The starting design was a 94-residue, four-helix minibinder set against a bacterial very short patch repair endonuclease.

Target sequence: MSDNLTPEQRSYCMSRIKGKDTSPEVRMRSALHRKGLRFRKHVKELPGKPDIVFSKARVVVFVDGDFWHGYRLPAWENKISDFWKEKISKNRERDAGNDRRLCEMGWTVIRLWQHEVRKDFENCIERVHAILKEKLDQ

Starting binder sequence: NRIYRLVLEIIDILEELEEEEEDVAEGFKQILESLVETDDMDEWEKIVKLMIEVADLHIEEVKNEEAKRLLKQLRKALRALLKEVEEVMERMKQ

In silico complex, binder last:
Amino acid sequence: MSDNLTPEQRSYCMSRIKGKDTSPEVRMRSALHRKGLRFRKHVKELPGKPDIVFSKARVVVFVDGDFWHGYRLPAWENKISDFWKEKISKNRERDAGNDRRLCEMGWTVIRLWQHEVRKDFENCIERVHAILKEKLDQ
Amino acid sequence: NRIYRLVLEIIDILEELEEEEEDVAEGFKQILESLVETDDMDEWEKIVKLMIEVADLHIEEVKNEEAKRLLKQLRKALRALLKEVEEVMERMKQ
Repeated sequence: MSDNLTPEQRSYCMSRIKGKDTSPEVRMRSALHRKGLRFRKHVKELPGKPDIVFSKARVVVFVDGDFWHGYRLPAWENKISDFWKEKISKNRERDAGNDRRLCEMGWTVIRLWQHEVRKDFENCIERVHAILKEKLDQ
Repeated sequence: NRIYRLVLEIIDILEELEEEEEDVAEGFKQILESLVETDDMDEWEKIVKLMIEVADLHIEEVKNEEAKRLLKQLRKALRALLKEVEEVMERMKQ
């Protein structure tokens, strides 16, 4: 039994944190599926394990959490601890490295912020759809 | 279990904050997911301290007075959680 949370308590807390709201990536996948687009999720063989993978079009989509991928870091850079800056900077470096590797492998990479998916959902869908149509029409 | 009750209190506050500042609440939920996924108390200490820093930053930025009140409540719960985490870490030395 851990000193912080039991496995049962951990599971319950996680379910409460996620709630009934569909995550941005799940909303994206559902909308794309309804448009008749076929994709795979969490392909572990690809750098960064993209949230959505369109194998035929060779397009990958990441839905990045605002906090851990550093959306706010430029504004907060001088007001936060080095621990936070270092952790986010490592995530941003890893993202850039994964993007480069995916591009070298012939993939087109789309990164969307979670807040964009939440508040500008239709534009996010149209952007992905337009890129897919372009790639598939080659 | 005091840690569990404090985590539940934090979740309750974040659910209320979500109604006032959705993007702010979502950021805290992402951090809290990272916290709950580990049983490493050193990581717990670092992450809870981070959440307090983020709460301080948001308190300075938000204009919504209800959100500011909820953020202050959140910061208080996070400080209590930090104290409990530090007490657990102290007992682990014995």

The binder's first helix lay along the target's N-terminal stretch, from N4 to I17. Its second ran between that stretch and target F67 and W68, with acidic side chains reaching target R118 and K119. Its third covered the target's aromatic W76, F83 and W84, while the fourth just met target D3. All structures and binding effects described here were computed, and none was measured. Each round made substitutions in the parent, the best binder up to that point.

## Round 1: I3Q+E33M

Binder I3 rested on target N4, and E33 lay against target M14, I17 and K18. Predicted binding was unchanged, and the parent stayed. The glutamine only grazed N4, while methionine kept the glutamate's neighbours, suggesting that position 33 did not need its charge.

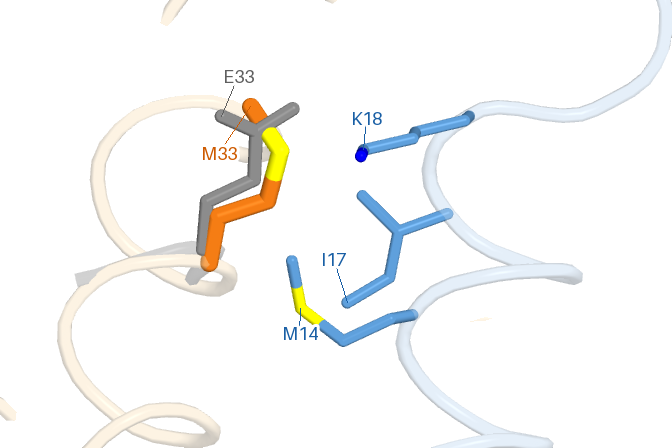
E33M beside target M14, I17 and K18, with the old side chain gray, the new one orange and target residues blue. Only one of the repeated predictions is pictured each time, with dashes for its possible hydrogen bonds; some don't hold up in repeat predictions, and the text doesn't count them.

## Round 2: V88A

Binder V88, on the fourth helix, touched target D3. The predicted effect was neutral, so valine remained. Alanine made no lasting contact, which implied that this peripheral touch was worth little.

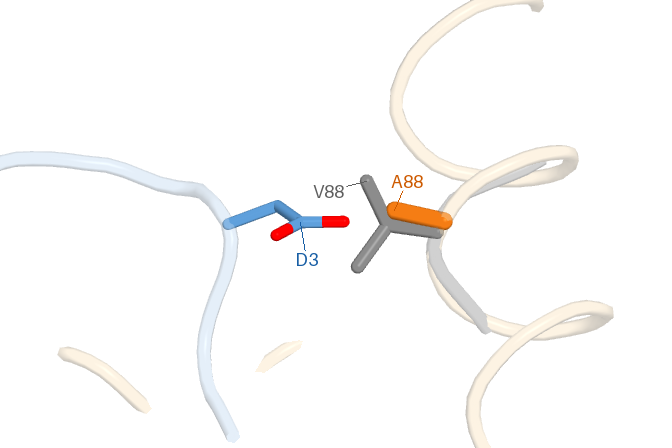
V88A with target D3.

## Round 3: L32H+K46Y

Binder L32 sat against target I17, and K46 against target F83. The pair came out far behind in the prediction and was dropped. The variant could not be placed reliably on the target, leaving no contacts to explain the result. A polar histidine may suit I17 poorly, but neither substitution was tested alone.

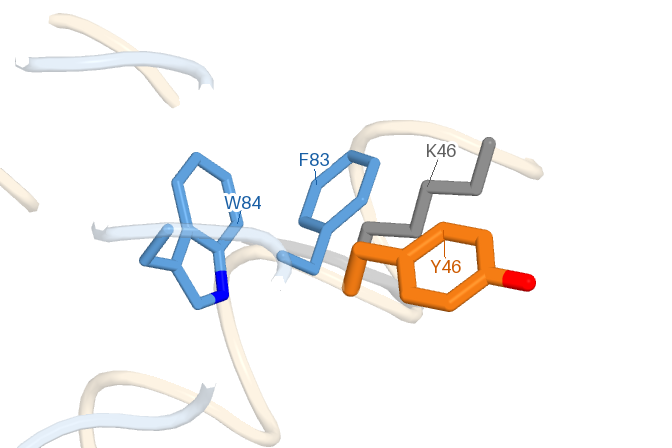
K46Y with target F83 and W84.

## Round 4: K49E+H58Y

Binder K49 had no persistent partner, whereas H58 lay against target R72 and W76. This variant was predicted to bind worse and was set aside. Neither new residue held a contact, the binder shifted, and its V54 and E61 lost target W76. The larger tyrosine may not have fitted there, though the charge reversal could also have contributed.

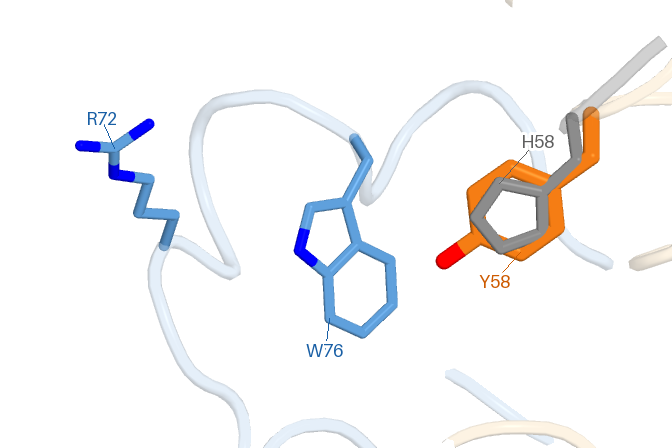
H58Y with target R72 and W76.

## Round 5: Q30M

Binder Q30 nestled against target G65 and hydrogen-bonded to target Q114 and the backbone of F67, with its own backbone bonded to target W68. The predicted effect was negative, and glutamine stayed. Methionine touched G65 and W68 but made none of those bonds, and the third helix loosened from target W76. This site seemed to need a polar tip that could pair with backbone.

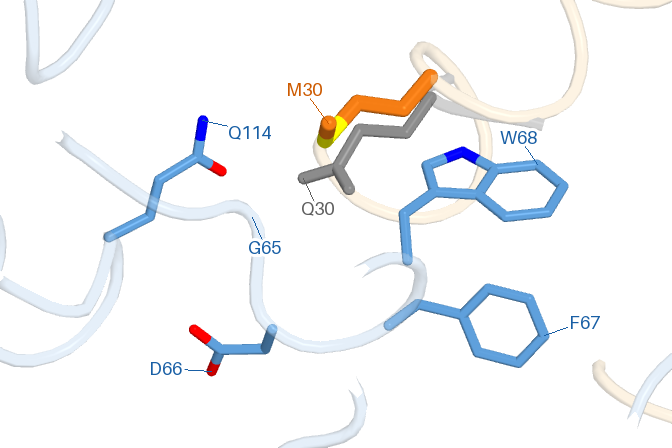
Q30M with target G65, D66, F67, W68 and Q114.

## Round 6: E18W+E26D

Binder E18 sat near the like charge of target D21, and E26 formed a salt bridge with target R118. The variant came out level in the prediction and was not kept. Aspartate preserved the bridge, while tryptophan merely brushed D21 and R118. Removing the apparent repulsion brought no evident benefit in this pairing.

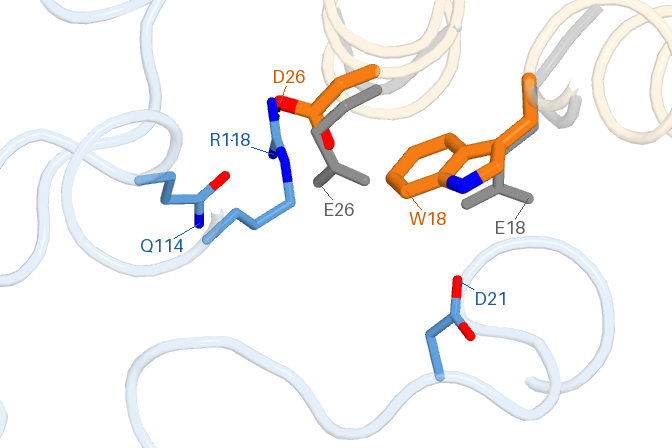
E26D and E18W with target D21, Q114 and R118.

## Round 7: E53I

Binder E53 hydrogen-bonded to both the side chain and backbone of target S81. Isoleucine was predicted to bind worse and was discarded. It found target I80 instead, but binder L50 lost target W68, and binder V54 lost target F67 and W76. The glutamate's bonds probably helped seat the third helix on the aromatic surface.

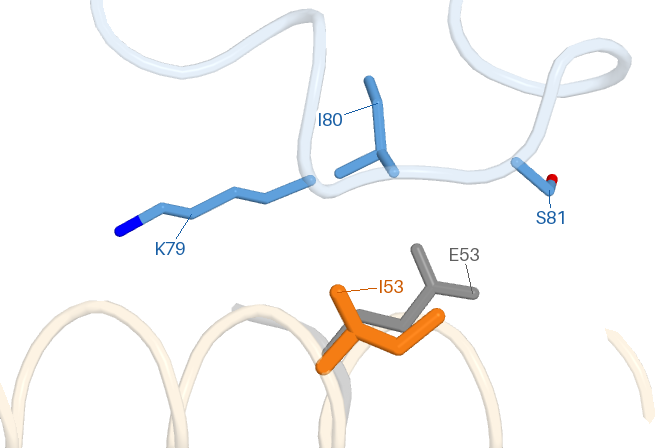
E53I with target K79, I80 and S81.

## Round 8: Q30E+L57I

Binder Q30 was bonded into the target's G65 to W68 segment, and L57 leaned on target W76 and K79. The pair came out ahead in the prediction and became the parent. E30 gave up target Q114 but hydrogen-bonded to the backbone of target D66, F67 and W68. I57 kept the leucine's partners, and binder E61 gained a salt bridge to target K79. A carboxylate is well suited to accepting bonds from backbone amides, making E30 the likelier cause, though it was not isolated.

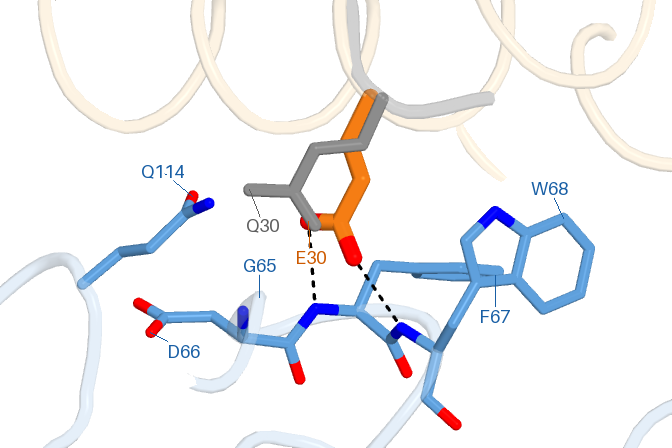
Q30E with target G65, D66, F67, W68 and Q114.

## Round 9: Y4W+E30I

Binder Y4 covered target L5, Q9 and C13, while E30 held the target backbone from D66 to W68. The predicted effect was strongly negative, and both were rejected. Tryptophan kept the tyrosine's contacts and added target Y12, but isoleucine only skimmed its site. As with methionine, lost hydrogen bonding at position 30 was the most plausible explanation.

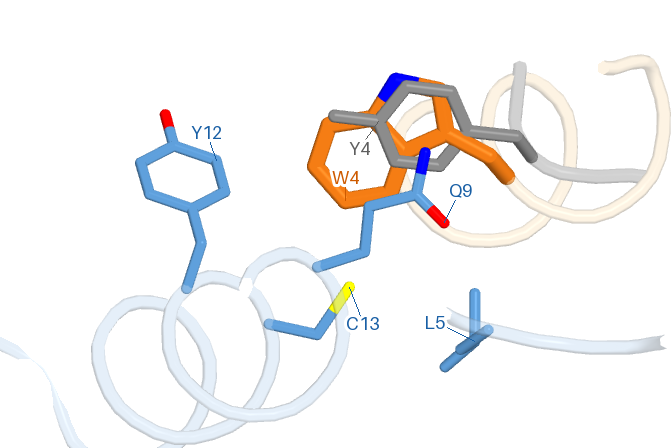
Y4W with target L5, Q9, Y12 and C13.

## Round 10: D12Y

Binder D12 formed a salt bridge with target R16. Predicted binding hardly moved, and the parent stood. The tyrosine made only glancing contact with R16, so the bridge appeared dispensable, perhaps because binder E15 also paired with that arginine.

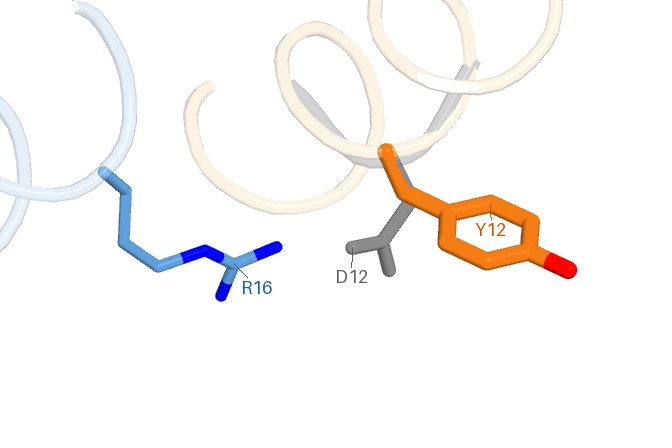
D12Y with target R16.

## Round 11: K46I+E53K

In this parent, binder K46 lay across target F83 and W84, and E53 bonded to the backbone of target S81. The variant fell behind in the prediction and went no further. Isoleucine retained both aromatic contacts, whereas the new lysine lost S81 and hovered near target K79, a like charge. Together with round 7, this pointed toward position 53.

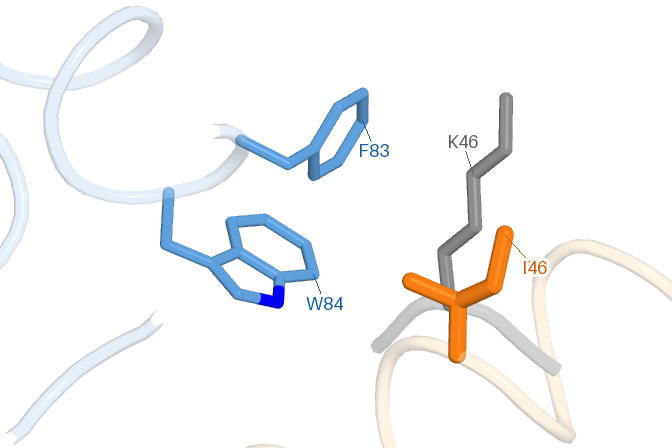
K46I with target F83 and W84.

## Round 12: E33D+I47L

Binder E33 touched target M14 and I17, and I47 touched target W84. The predicted effect was positive, and both substitutions were carried forward. The shorter aspartate withdrew to a faint contact with I17, while leucine reached target W68 as well as W84. Better filling of the space beside these tryptophans was a reasonable explanation, although the aspartate may have shared the credit.

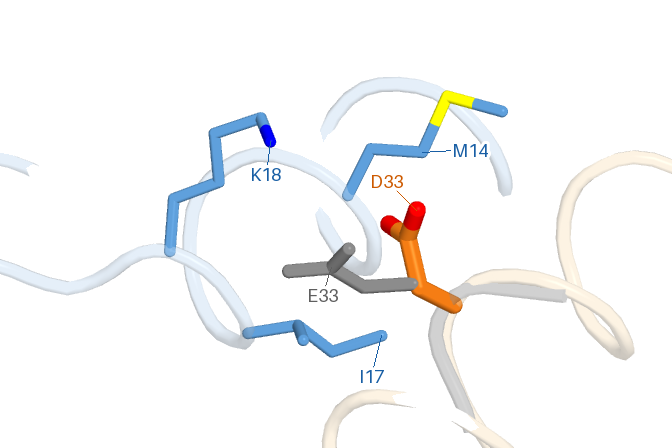
E33D with target M14, I17 and K18.

## Round 13: D23E+H58M

Binder D23 formed salt bridges with target R118 and K119 despite lying near target D66, and H58 rested on target W76. This combination was predicted to bind much worse and was abandoned. The longer glutamate paired with target R72 instead, binder E22 lost R118, and methionine scarcely reached W76. Either the rearranged charges or the missing ring could have been responsible.

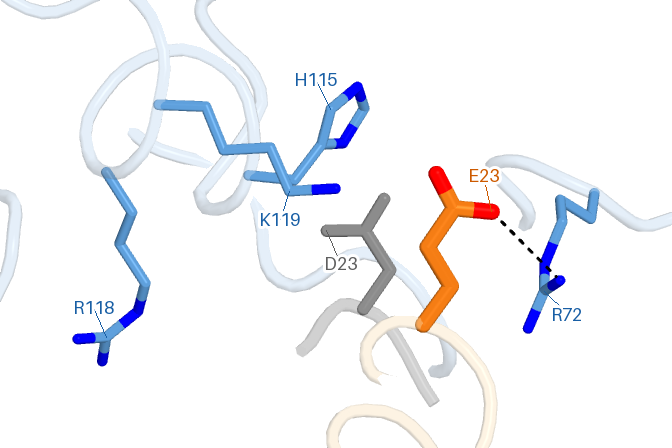
D23E with target R72, H115, R118 and K119.

## Round 14: E37W+L47V

Binder E37 lay on target M14, and L47 spanned target W68 and W84. The prediction put this variant far behind the parent, which was retained. The new tryptophan still touched M14, but valine reached only W84, and binder S34 lost its hydrogen bond to W68. That fitted a need for leucine's reach at position 47, without excluding a cost from the bulk at 37.

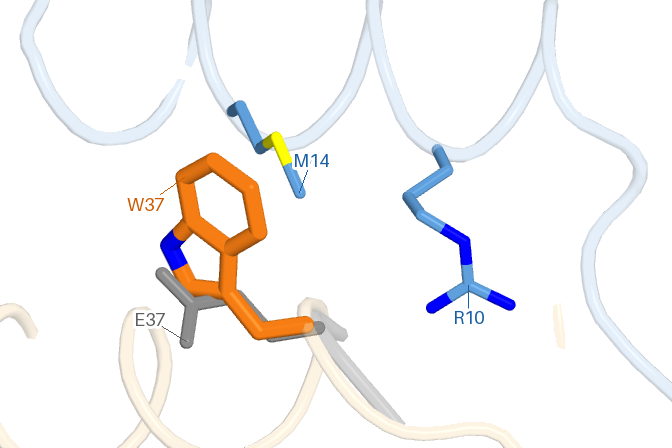
E37W with target R10 and M14.

## Round 15: D23L+V88R

Binder D23 paired with target R118 and K119, and V88 touched target D3. Predicted binding was much worse, so neither substitution survived. Leucine made only fleeting contact with target R72 and W76, and arginine settled on target Y12. The binder had moved, pulling its Y4 off target L5 and Q9. Losing the aspartate's bridges may have released it, though the long arginine could also have displaced it.

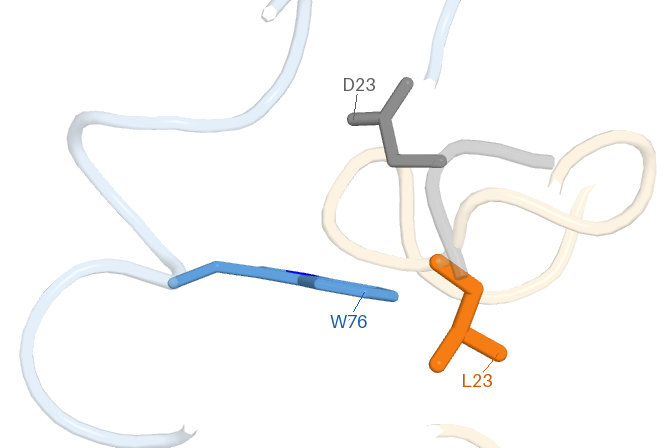
D23L with target W76, showing the old binder superimposed on the new pose.

## Round 16: G27D

Binder G27, lacking a side chain, only just approached target F67. Aspartate came out ahead in the prediction and entered the parent. It lay against F67 and formed a salt bridge with target R72. The backbone of binder D23 also gained a hydrogen bond to R72, and binder K29 bonded to the backbone of target I17. This lone substitution apparently filled a vacancy with a complementary charge.

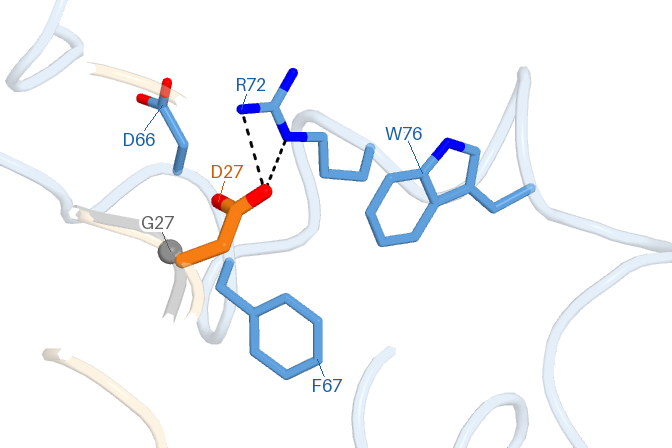
G27D with target D66, F67, R72 and W76.

## Round 17: Y4R+D27L

Binder Y4 sat on target L5, Q9 and C13, and D27 engaged target F67 and R72. The predicted effect was sharply negative, and the pair was discarded. Arginine lost C13. Leucine touched F67, R72 and target W76 but could not form the salt bridge, and binder E22 lost target R118. Filling position 27 without its charge seemed insufficient, although removing the tyrosine ring may also have hurt.

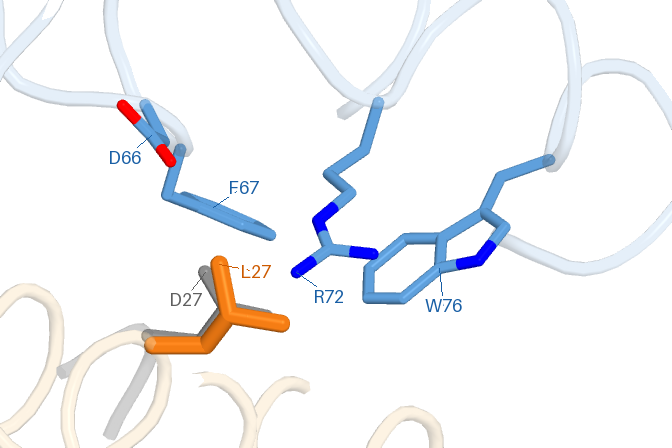
D27L with target D66, F67, R72 and W76.

## Round 18: I3L+M92Q

Binder I3 touched target N4, and M92 had no stable contact. The prediction showed essentially no difference, and the parent was kept. Leucine let go of N4, while glutamine just brushed it. As in round 1, this edge of the interface appeared forgiving.

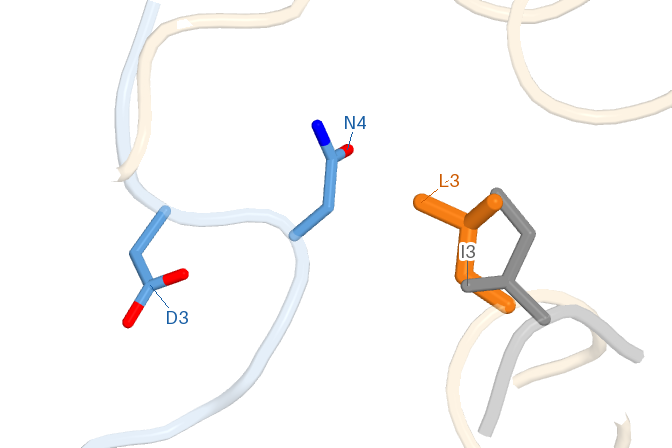
I3L with target D3 and N4.

## What this target wants from a binder

The best design was the parent from round 16, carrying G27D+Q30E+E33D+I47L+L57I. It was predicted to bind far better than the start, with a confidently modelled interface.

Final binder sequence: NRIYRLVLEIIDILEELEEEEEDVAEDFKEILDSLVETDDMDEWEKLVKLMIEVADIHIEEVKNEEAKRLLKQLRKALRALLKEVEEVMERMKQ

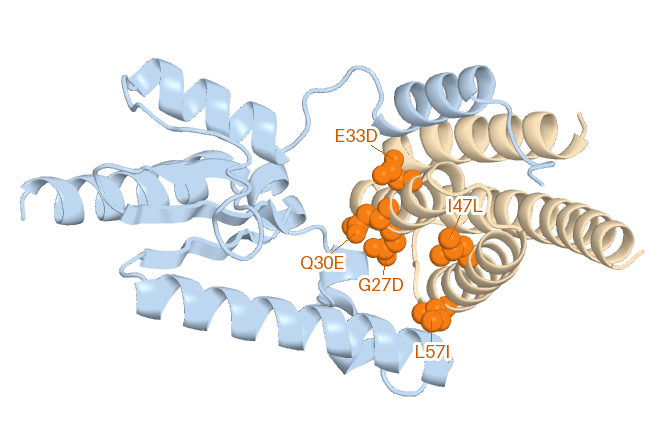
The final complex, with the target pale blue, the binder pale orange and side chains that differ from the start as orange spheres.

The predictions favored well-placed acids on the binder's second helix: glutamate at 30 against the target backbone from D66 to W68, aspartate at 27 facing target R72, and aspartate at 23 near target K119. On the third helix they favored leucine at 47 against target W68 and W84, glutamate at 53 bonded to target S81, and histidine at 58 on target W76. Evidence for positions 23, 47 and 58 came only from paired substitutions, as did the case for keeping binder Y4 and L32. Binder I31, L50 and V54 completed the modelled hydrophobic contact around target F67 but were never varied.

Binder positions 3, 12, 18, 33 and 92 tolerated the changes tried, as did aspartate at 26 and alanine at 88. The predictions argued chiefly against replacing the polar anchors at 23, 27, 30 and 53 with hydrophobic side chains, even where those found new neighbours on the target.